Interviewer: How can a small helical protein grip a surface where greasy side chains lie among charged ones, given that burying a charge means stripping away its water?

Designer: That is the problem for this 73-residue minibinder against ribosomal RNA large subunit methyltransferase H from Verrucomicrobiota. All structures and binding outcomes here are computed, not measured.

Interviewer: The target sequence is: MHWRIVTVGKPALSWARQGLDDYLHRLRRVAKVEHVVIKEGPRDHVETQLLQASADSFRIVLDERGKAYRSLDLARWIEQKDLHGTKRASLIIGGADGHSAAFRAQADECWTLSSFTLQHEIALVVLAEQLYRAYSILRNEPYHRE

The starting binder is: GEPLSREEVFAQFSERYEEEREELLQLLARFQEAAEQNDGKGGASEEEFGEFFWERLRAMMELEEEIFEAAEQ

Folding the sequences together gives this model.
Amino acid sequence: MHWRIVTVGKPALSWARQGLDDYLHRLRRVAKVEHVVIKEGPRDHVETQLLQASADSFRIVLDERGKAYRSLDLARWIEQKDLHGTKRASLIIGGADGHSAAFRAQADECWTLSSFTLQHEIALVVLAEQLYRAYSILRNEPYHRE
Amino acid sequence: GEPLSREEVFAQFSERYEEEREELLQLLARFQEAAEQNDGKGGASEEEFGEFFWERLRAMMELEEEIFEAAEQ
Repeated sequence: MHWRIVTVGKPALSWARQGLDDYLHRLRRVAKVEHVVIKEGPRDHVETQLLQASADSFRIVLDERGKAYRSLDLARWIEQKDLHGTKRASLIIGGADGHSAAFRAQADECWTLSSFTLQHEIALVVLAEQLYRAYSILRNEPYHRE
Repeated sequence: GEPLSREEVFAQFSERYEEEREELLQLLARFQEAAEQNDGKGGASEEEFGEFFWERLRAMMELEEEIFEAAEQ
């Protein structure tokens, strides 16, 4: 699986940036991961850039109304997508203005990271941690590994 | 008891990880909510909690790797 994590705006919290860098480094040892940053701006322009950055991939939009995945569920999801030949997946964390209904209709799935609303910068770190944990499960699960 | 099998270690550790992670996310969310109500006056505590959150999750993940490496011997 080749992941594109697509976000809007620059990180401002030093601890969140440090945490993100650490988990992306770890994640890149087990999967191909790109981090694409879209500049803030009017919603229509941002949504166009988000669609361009996620072209030719399975689109997942982070939305609080999305399906919640525990780490084991996410590990199974990754395994299923690999078996079905899905090669690229984009995880889209939108800007402060949210997403239009037309944009959400372009998503293949919508996920939520928790039952709480999280600041998008924190959501990015949690997403990176969740992905790394899912790959750790796939690597270390006794049934799958041997 | 007998030593846990590799499968039992994996299952128990994974369950504990998810429980700990959920608790930490709940605490983080309540901290964010409290900081908003106090007009951001809890900003220093927010940064410290964020660092604590990620250090704990990272340590759990590293421990999981050590446990499974040892169990493979």

Each step mutates the baseline, the best design so far. Where is the binder with L25->R and Q26->M predicted to land against it?

Designer: Below it. In the first helix, L25 rests on target V126 and Q26 on target F116. The variant has no reliable pose, and the mutations cannot be separated here.

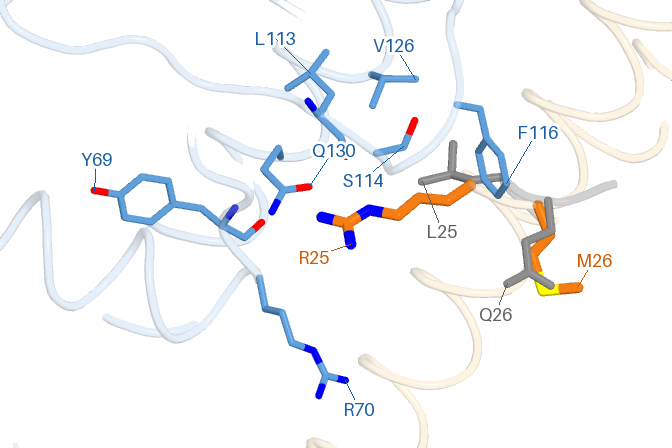
L25->R and Q26->M laid onto the earlier pose near target F116 and V126, with old side chains gray, new ones orange and target residues blue. These views use one predicted model apiece and draw its polar contacts as dashes; the text follows the consensus of the predictions, so the two can differ.

Interviewer: Which way does predicted binding move with E22->R?

Designer: Neither way. The first helix loses its salt bridge to target R70, and the arginine finds no steady partner, so that bridge seems dispensable.

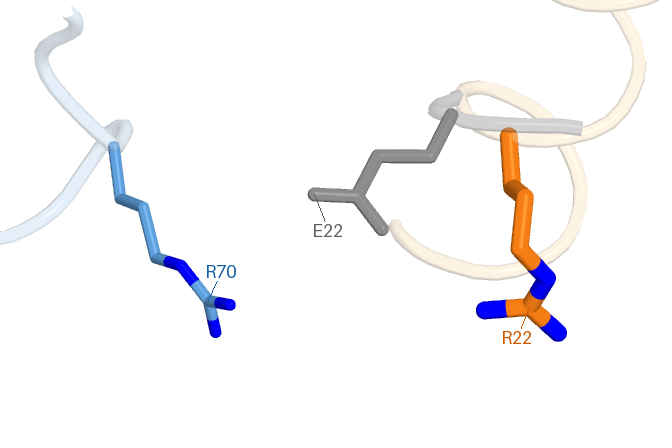
E22->R beside target R70.

Interviewer: True or false: E7->Q with Q26->E costs predicted binding.

Designer: False; it is retained. Position 7 trades target P142 for Y143, while position 26 still lies against target F116. Glutamate and glutamine have similar shapes, which may explain the tolerance.

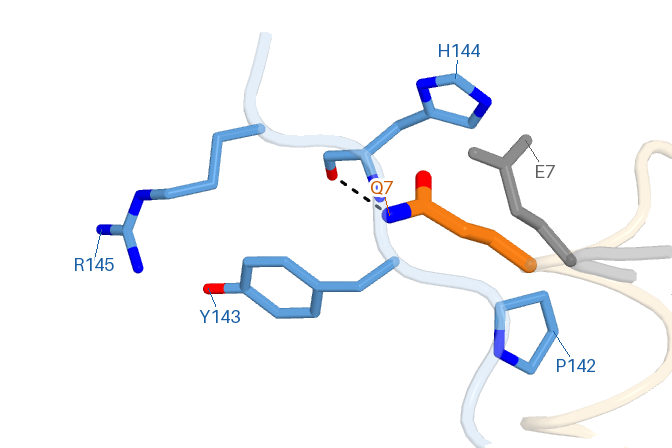
E7->Q near target P142 and Y143.

Interviewer: Good or bad for predicted binding: L25->R alone?

Designer: Bad, and again the pose is uncertain. This mutation is enough to do harm, probably because it puts a charge where leucine covered nonpolar target V126.

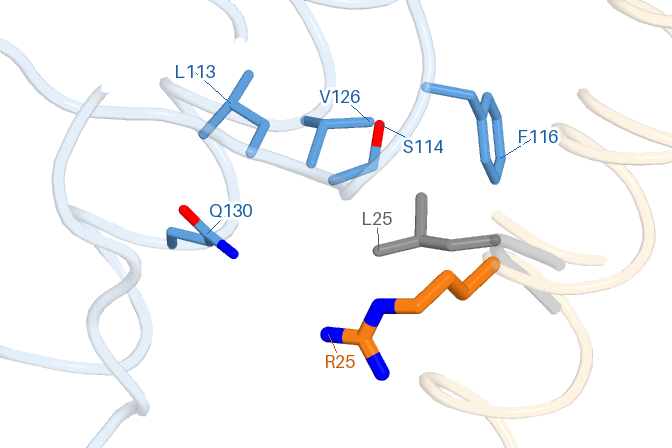
L25->R near target F116 and V126.

Interviewer: Do W54->L and R58->L weaken or strengthen the modelled grip?

Designer: They strengthen it, giving a new baseline. In the second helix, L54 keeps tryptophan's contacts with target W15 and Y23, adds G19, and leaves V125 and E129. R58 formed a salt bridge with target D22 but sat near the positive R26; L58 instead nestles against target Y23 and R26. Relieved repulsion may contribute, though neither mutation is isolated.

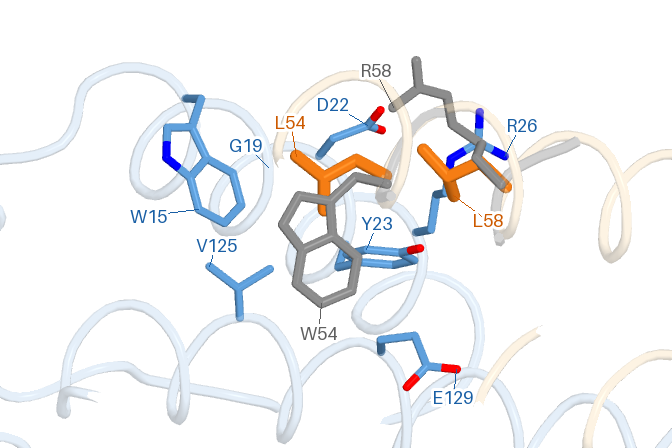
W54->L and R58->L among target W15, D22, Y23 and R26.

Interviewer: Where does L58->A land in the predictions?

Designer: Below the baseline. Alanine only grazes target Y23 and loses R26. The pose shifts, and the binder's N-terminal end loses contacts around target P142. Position 58 apparently needs more bulk.

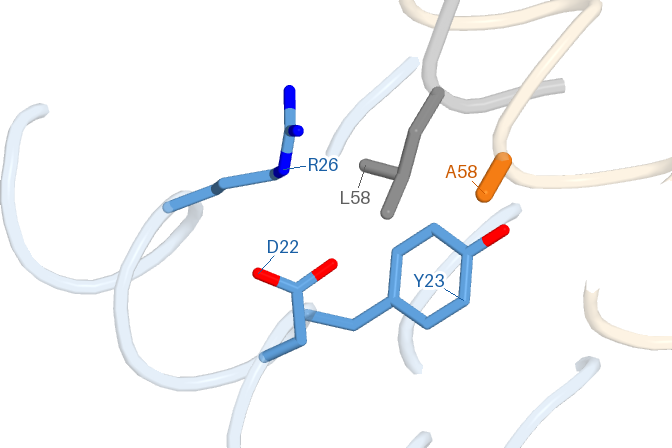
L58->A near target Y23 and R26.

Interviewer: In which direction do E47->Y and F53->V take computed binding?

Designer: Downward. Both are in the second helix. Tyrosine lies against target L13 and W15 but gives up glutamate's hydrogen bond to target S14. Valine loses phenylalanine's light touch on target V126. Either could be responsible.

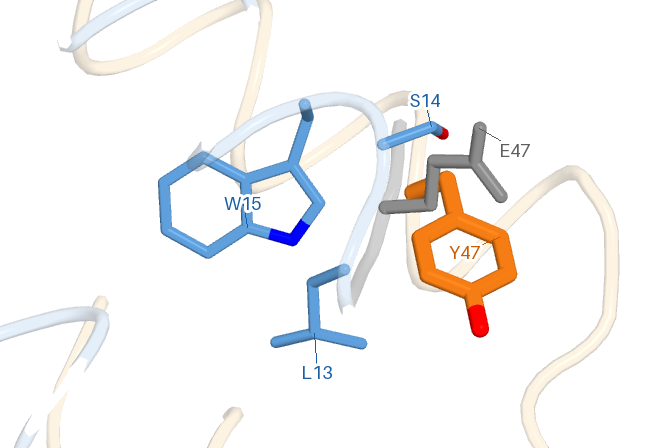
E47->Y beside target L13, S14 and W15.

Interviewer: True or false: L25->H with L54->E loses predicted binding.

Designer: True, by a wide margin, and no dependable pose emerges. The leucines covered target V126 and the target's W15, G19 and Y23 patch. Polar replacements probably pay to shed water there with little in return.

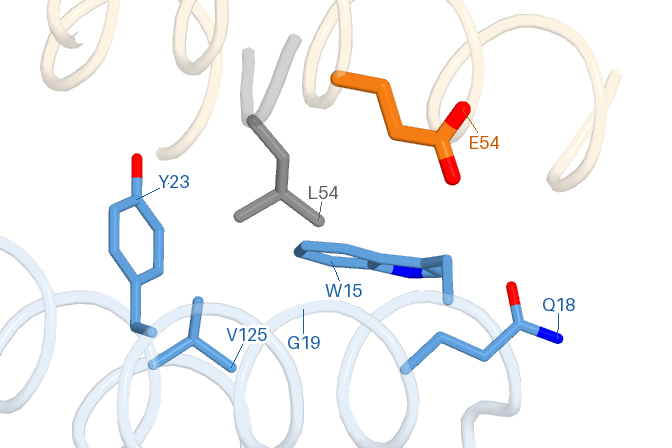
L54->E laid onto the earlier pose near target W15, G19 and Y23.

Interviewer: Is L25->F with E47->W predicted to be good or bad?

Designer: Bad. F25 keeps target V126 and adds S114 and F116, while binder Q26 loses F116. W47 lies on target L13 and W15 without the hydrogen bond to S14. Bigger rings reach more residues, but may disturb their neighbors' fit.

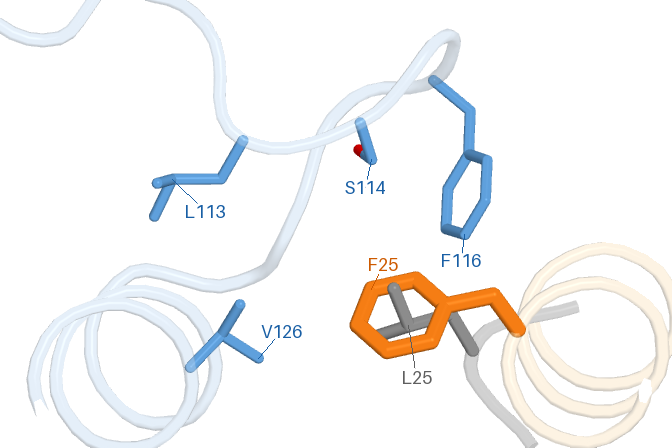
L25->F near target S114, F116 and V126.

Interviewer: Does E46->L loosen or tighten the predicted hold?

Designer: It tightens it, and becomes the baseline. The second-helix glutamate only brushed target L13, W15, Q119 and I122. Leucine settles against W15 and I122, and binder F53 now packs against target V126. Replacing a charge beside that greasy patch plausibly explains the gain.

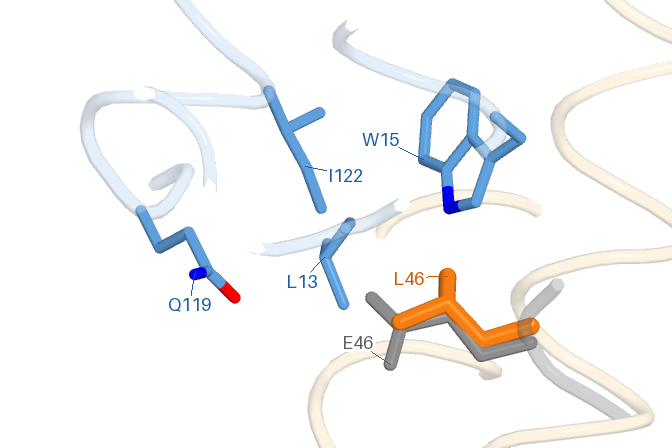
E46->L near target W15 and I122.

Interviewer: Where do predictions place E47->D with L58->I?

Designer: On par, so the baseline stays. Aspartate keeps glutamate's contact with target W15. Isoleucine keeps target R26 and exchanges Y132 for Y23. Both preserve the old chemistry, and isoleucine supplies the bulk alanine lacked.

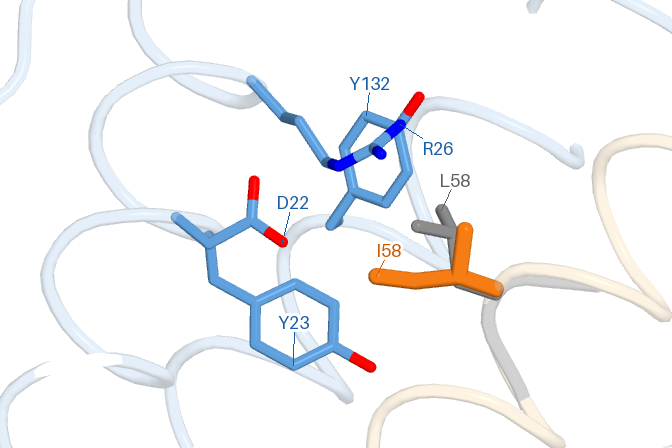
L58->I near target Y23, R26 and Y132.

Interviewer: Which way does modelled binding go with E18->A and L25->F?

Designer: Down. First-helix E18 lay against target R70 and hydrogen-bonded to the side chain and backbone of target S71; alanine does neither. F25 again spreads onto target S114 and F116 as binder Q26 loses F116. Phenylalanine here has now accompanied two losses, but never appears alone.

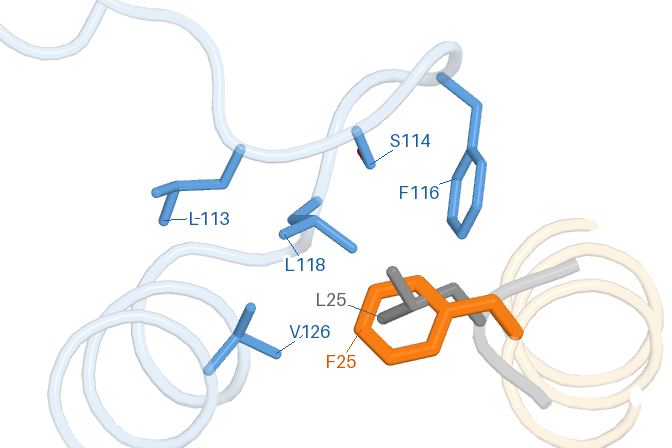
L25->F near target F116, L118 and V126.

Interviewer: True or false: F10->M with R21->Y is expected to cost binding.

Designer: True. In the first helix, F10 covered target I137, E141 and P142, whereas methionine makes no lasting contact. Y21 still meets target E129 and Q130, but a hydrogen bond replaces the salt bridge to E129. Either loss could matter.

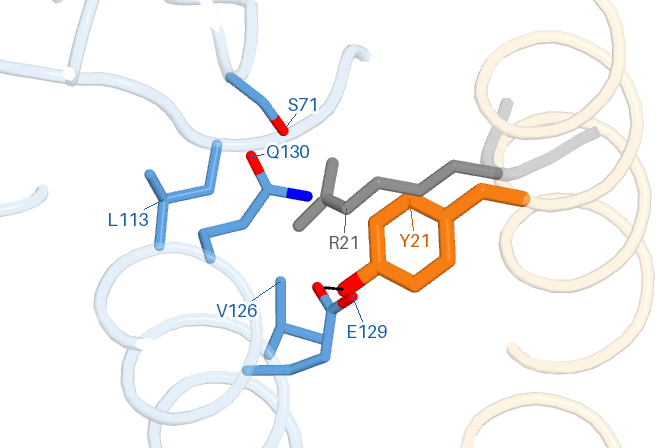
R21->Y beside target E129 and Q130.

Interviewer: Good or bad in the model: Y17->W with F68->I?

Designer: Very bad. W17 keeps tyrosine's hydrogen bond to target E129 and its packing against R133. Late in the second helix, F68 lay on target N140 and P142, while isoleucine only skims S136, R139 and N140. Binder F10, R21 and Q32 also lose contacts, but these changes don't clearly explain so large a drop.

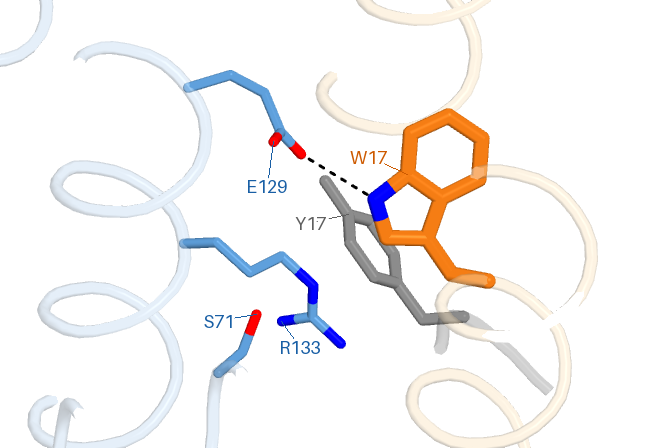
Y17->W near target E129 and R133.

Interviewer: Do E7->R and A11->Y weaken or strengthen predicted binding?

Designer: They strengthen it, and both enter the baseline. E7 rested on target P142, while arginine just brushes P142 and H144. A11 had no steady partner, but tyrosine reaches target L72 and E141 and hydrogen-bonds to the latter. A ring with a polar tip suits that mixed spot, making Y11 the likelier contributor, though it is not isolated.

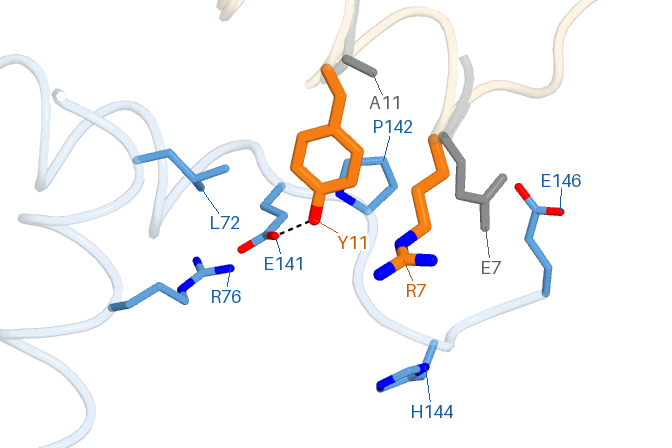
E7->R and A11->Y near target L72, E141, P142 and H144.

Interviewer: Where does the binder's S14->V fall in the predictions?

Designer: Level with the baseline, which stays. This first-helix position swaps a hydrogen bond to target R133 for packing against target I137, perhaps an even trade.

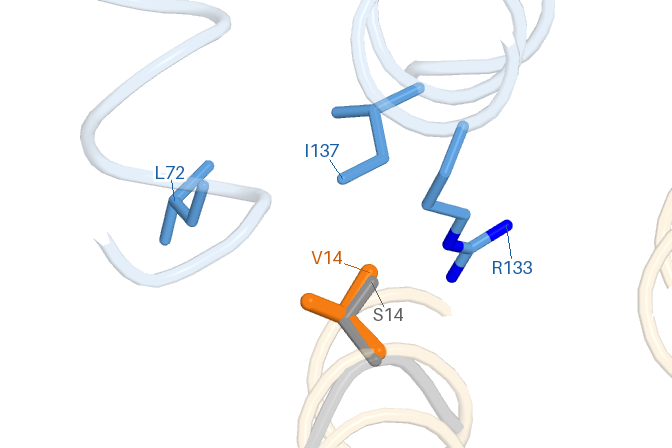
S14->V near target R133 and I137.

Interviewer: In which direction do R6->H and E65->D shift computed binding?

Designer: Neither, so they are not kept. Histidine rests on target P142 as arginine did. At the far end of the second helix, aspartate preserves the salt bridge to target R139 and adds a hydrogen bond to N140, without evident benefit.

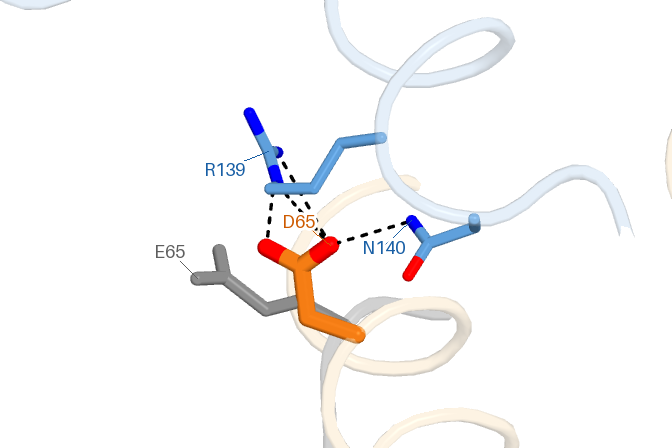
E65->D beside target R139 and N140.

Interviewer: True or false: G43->K with E62->N sacrifices predicted binding.

Designer: False; it is about the same. Loop position 43 has no steady target contact either way. N62 drops the second helix's salt bridge to target R26, which appears expendable.

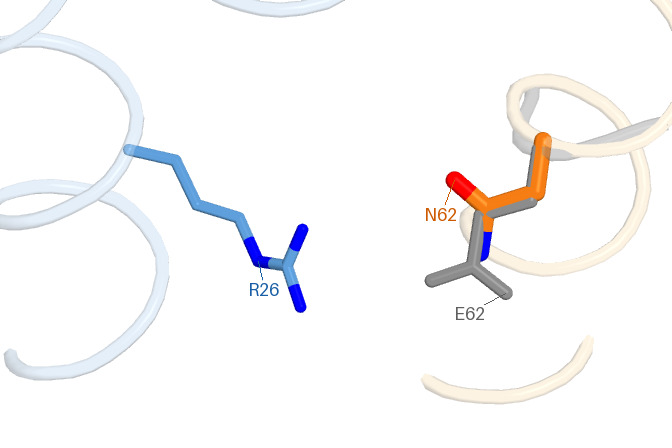
E62->N beside target R26.

Interviewer: Which design comes out best?

Designer: The one carrying E7->R, A11->Y, E46->L, W54->L and R58->L. It is predicted to bind far better than the start, with a confidently modelled interface.

Its sequence is: GEPLSRREVFYQFSERYEEEREELLQLLARFQEAAEQNDGKGGASLEEFGEFFLERLLAMMELEEEIFEAAEQ

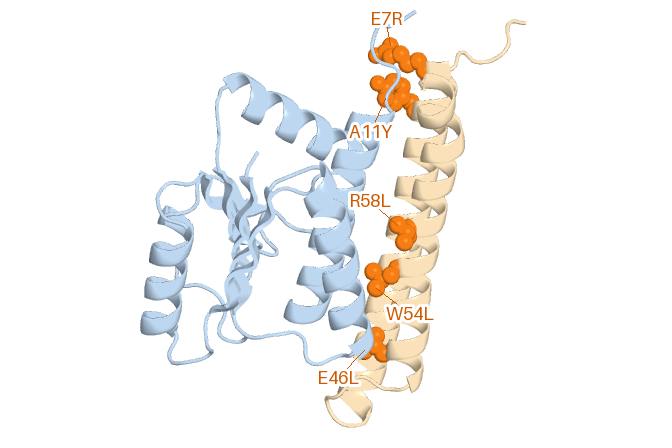
The final complex, with the target pale blue, the binder pale orange and side chains that differ from the start as orange spheres.

Interviewer: What does this target want from a binder?

Designer: The predictions favor medium-sized nonpolar side chains over its greasy patches: binder L25 on target V126, L46 on I122, L54 on W15, Y23 and V125, and leucine or isoleucine at 58 against R26. They also favor binder Y11 reaching target L72 and E141.

Evidence from paired mutations supports keeping binder F10 near target I137 and P142, Y17 and R21 at E129, and E18 at S71, along with binder F53 and F68. The salt bridges from binder positions 22 and 62 seem optional.

The predictions argue against arginine at binder position 25 and alanine at 58. Less certainly, because these came in pairs, they disfavor histidine or phenylalanine at 25, a negative charge at 54 and large rings at 47.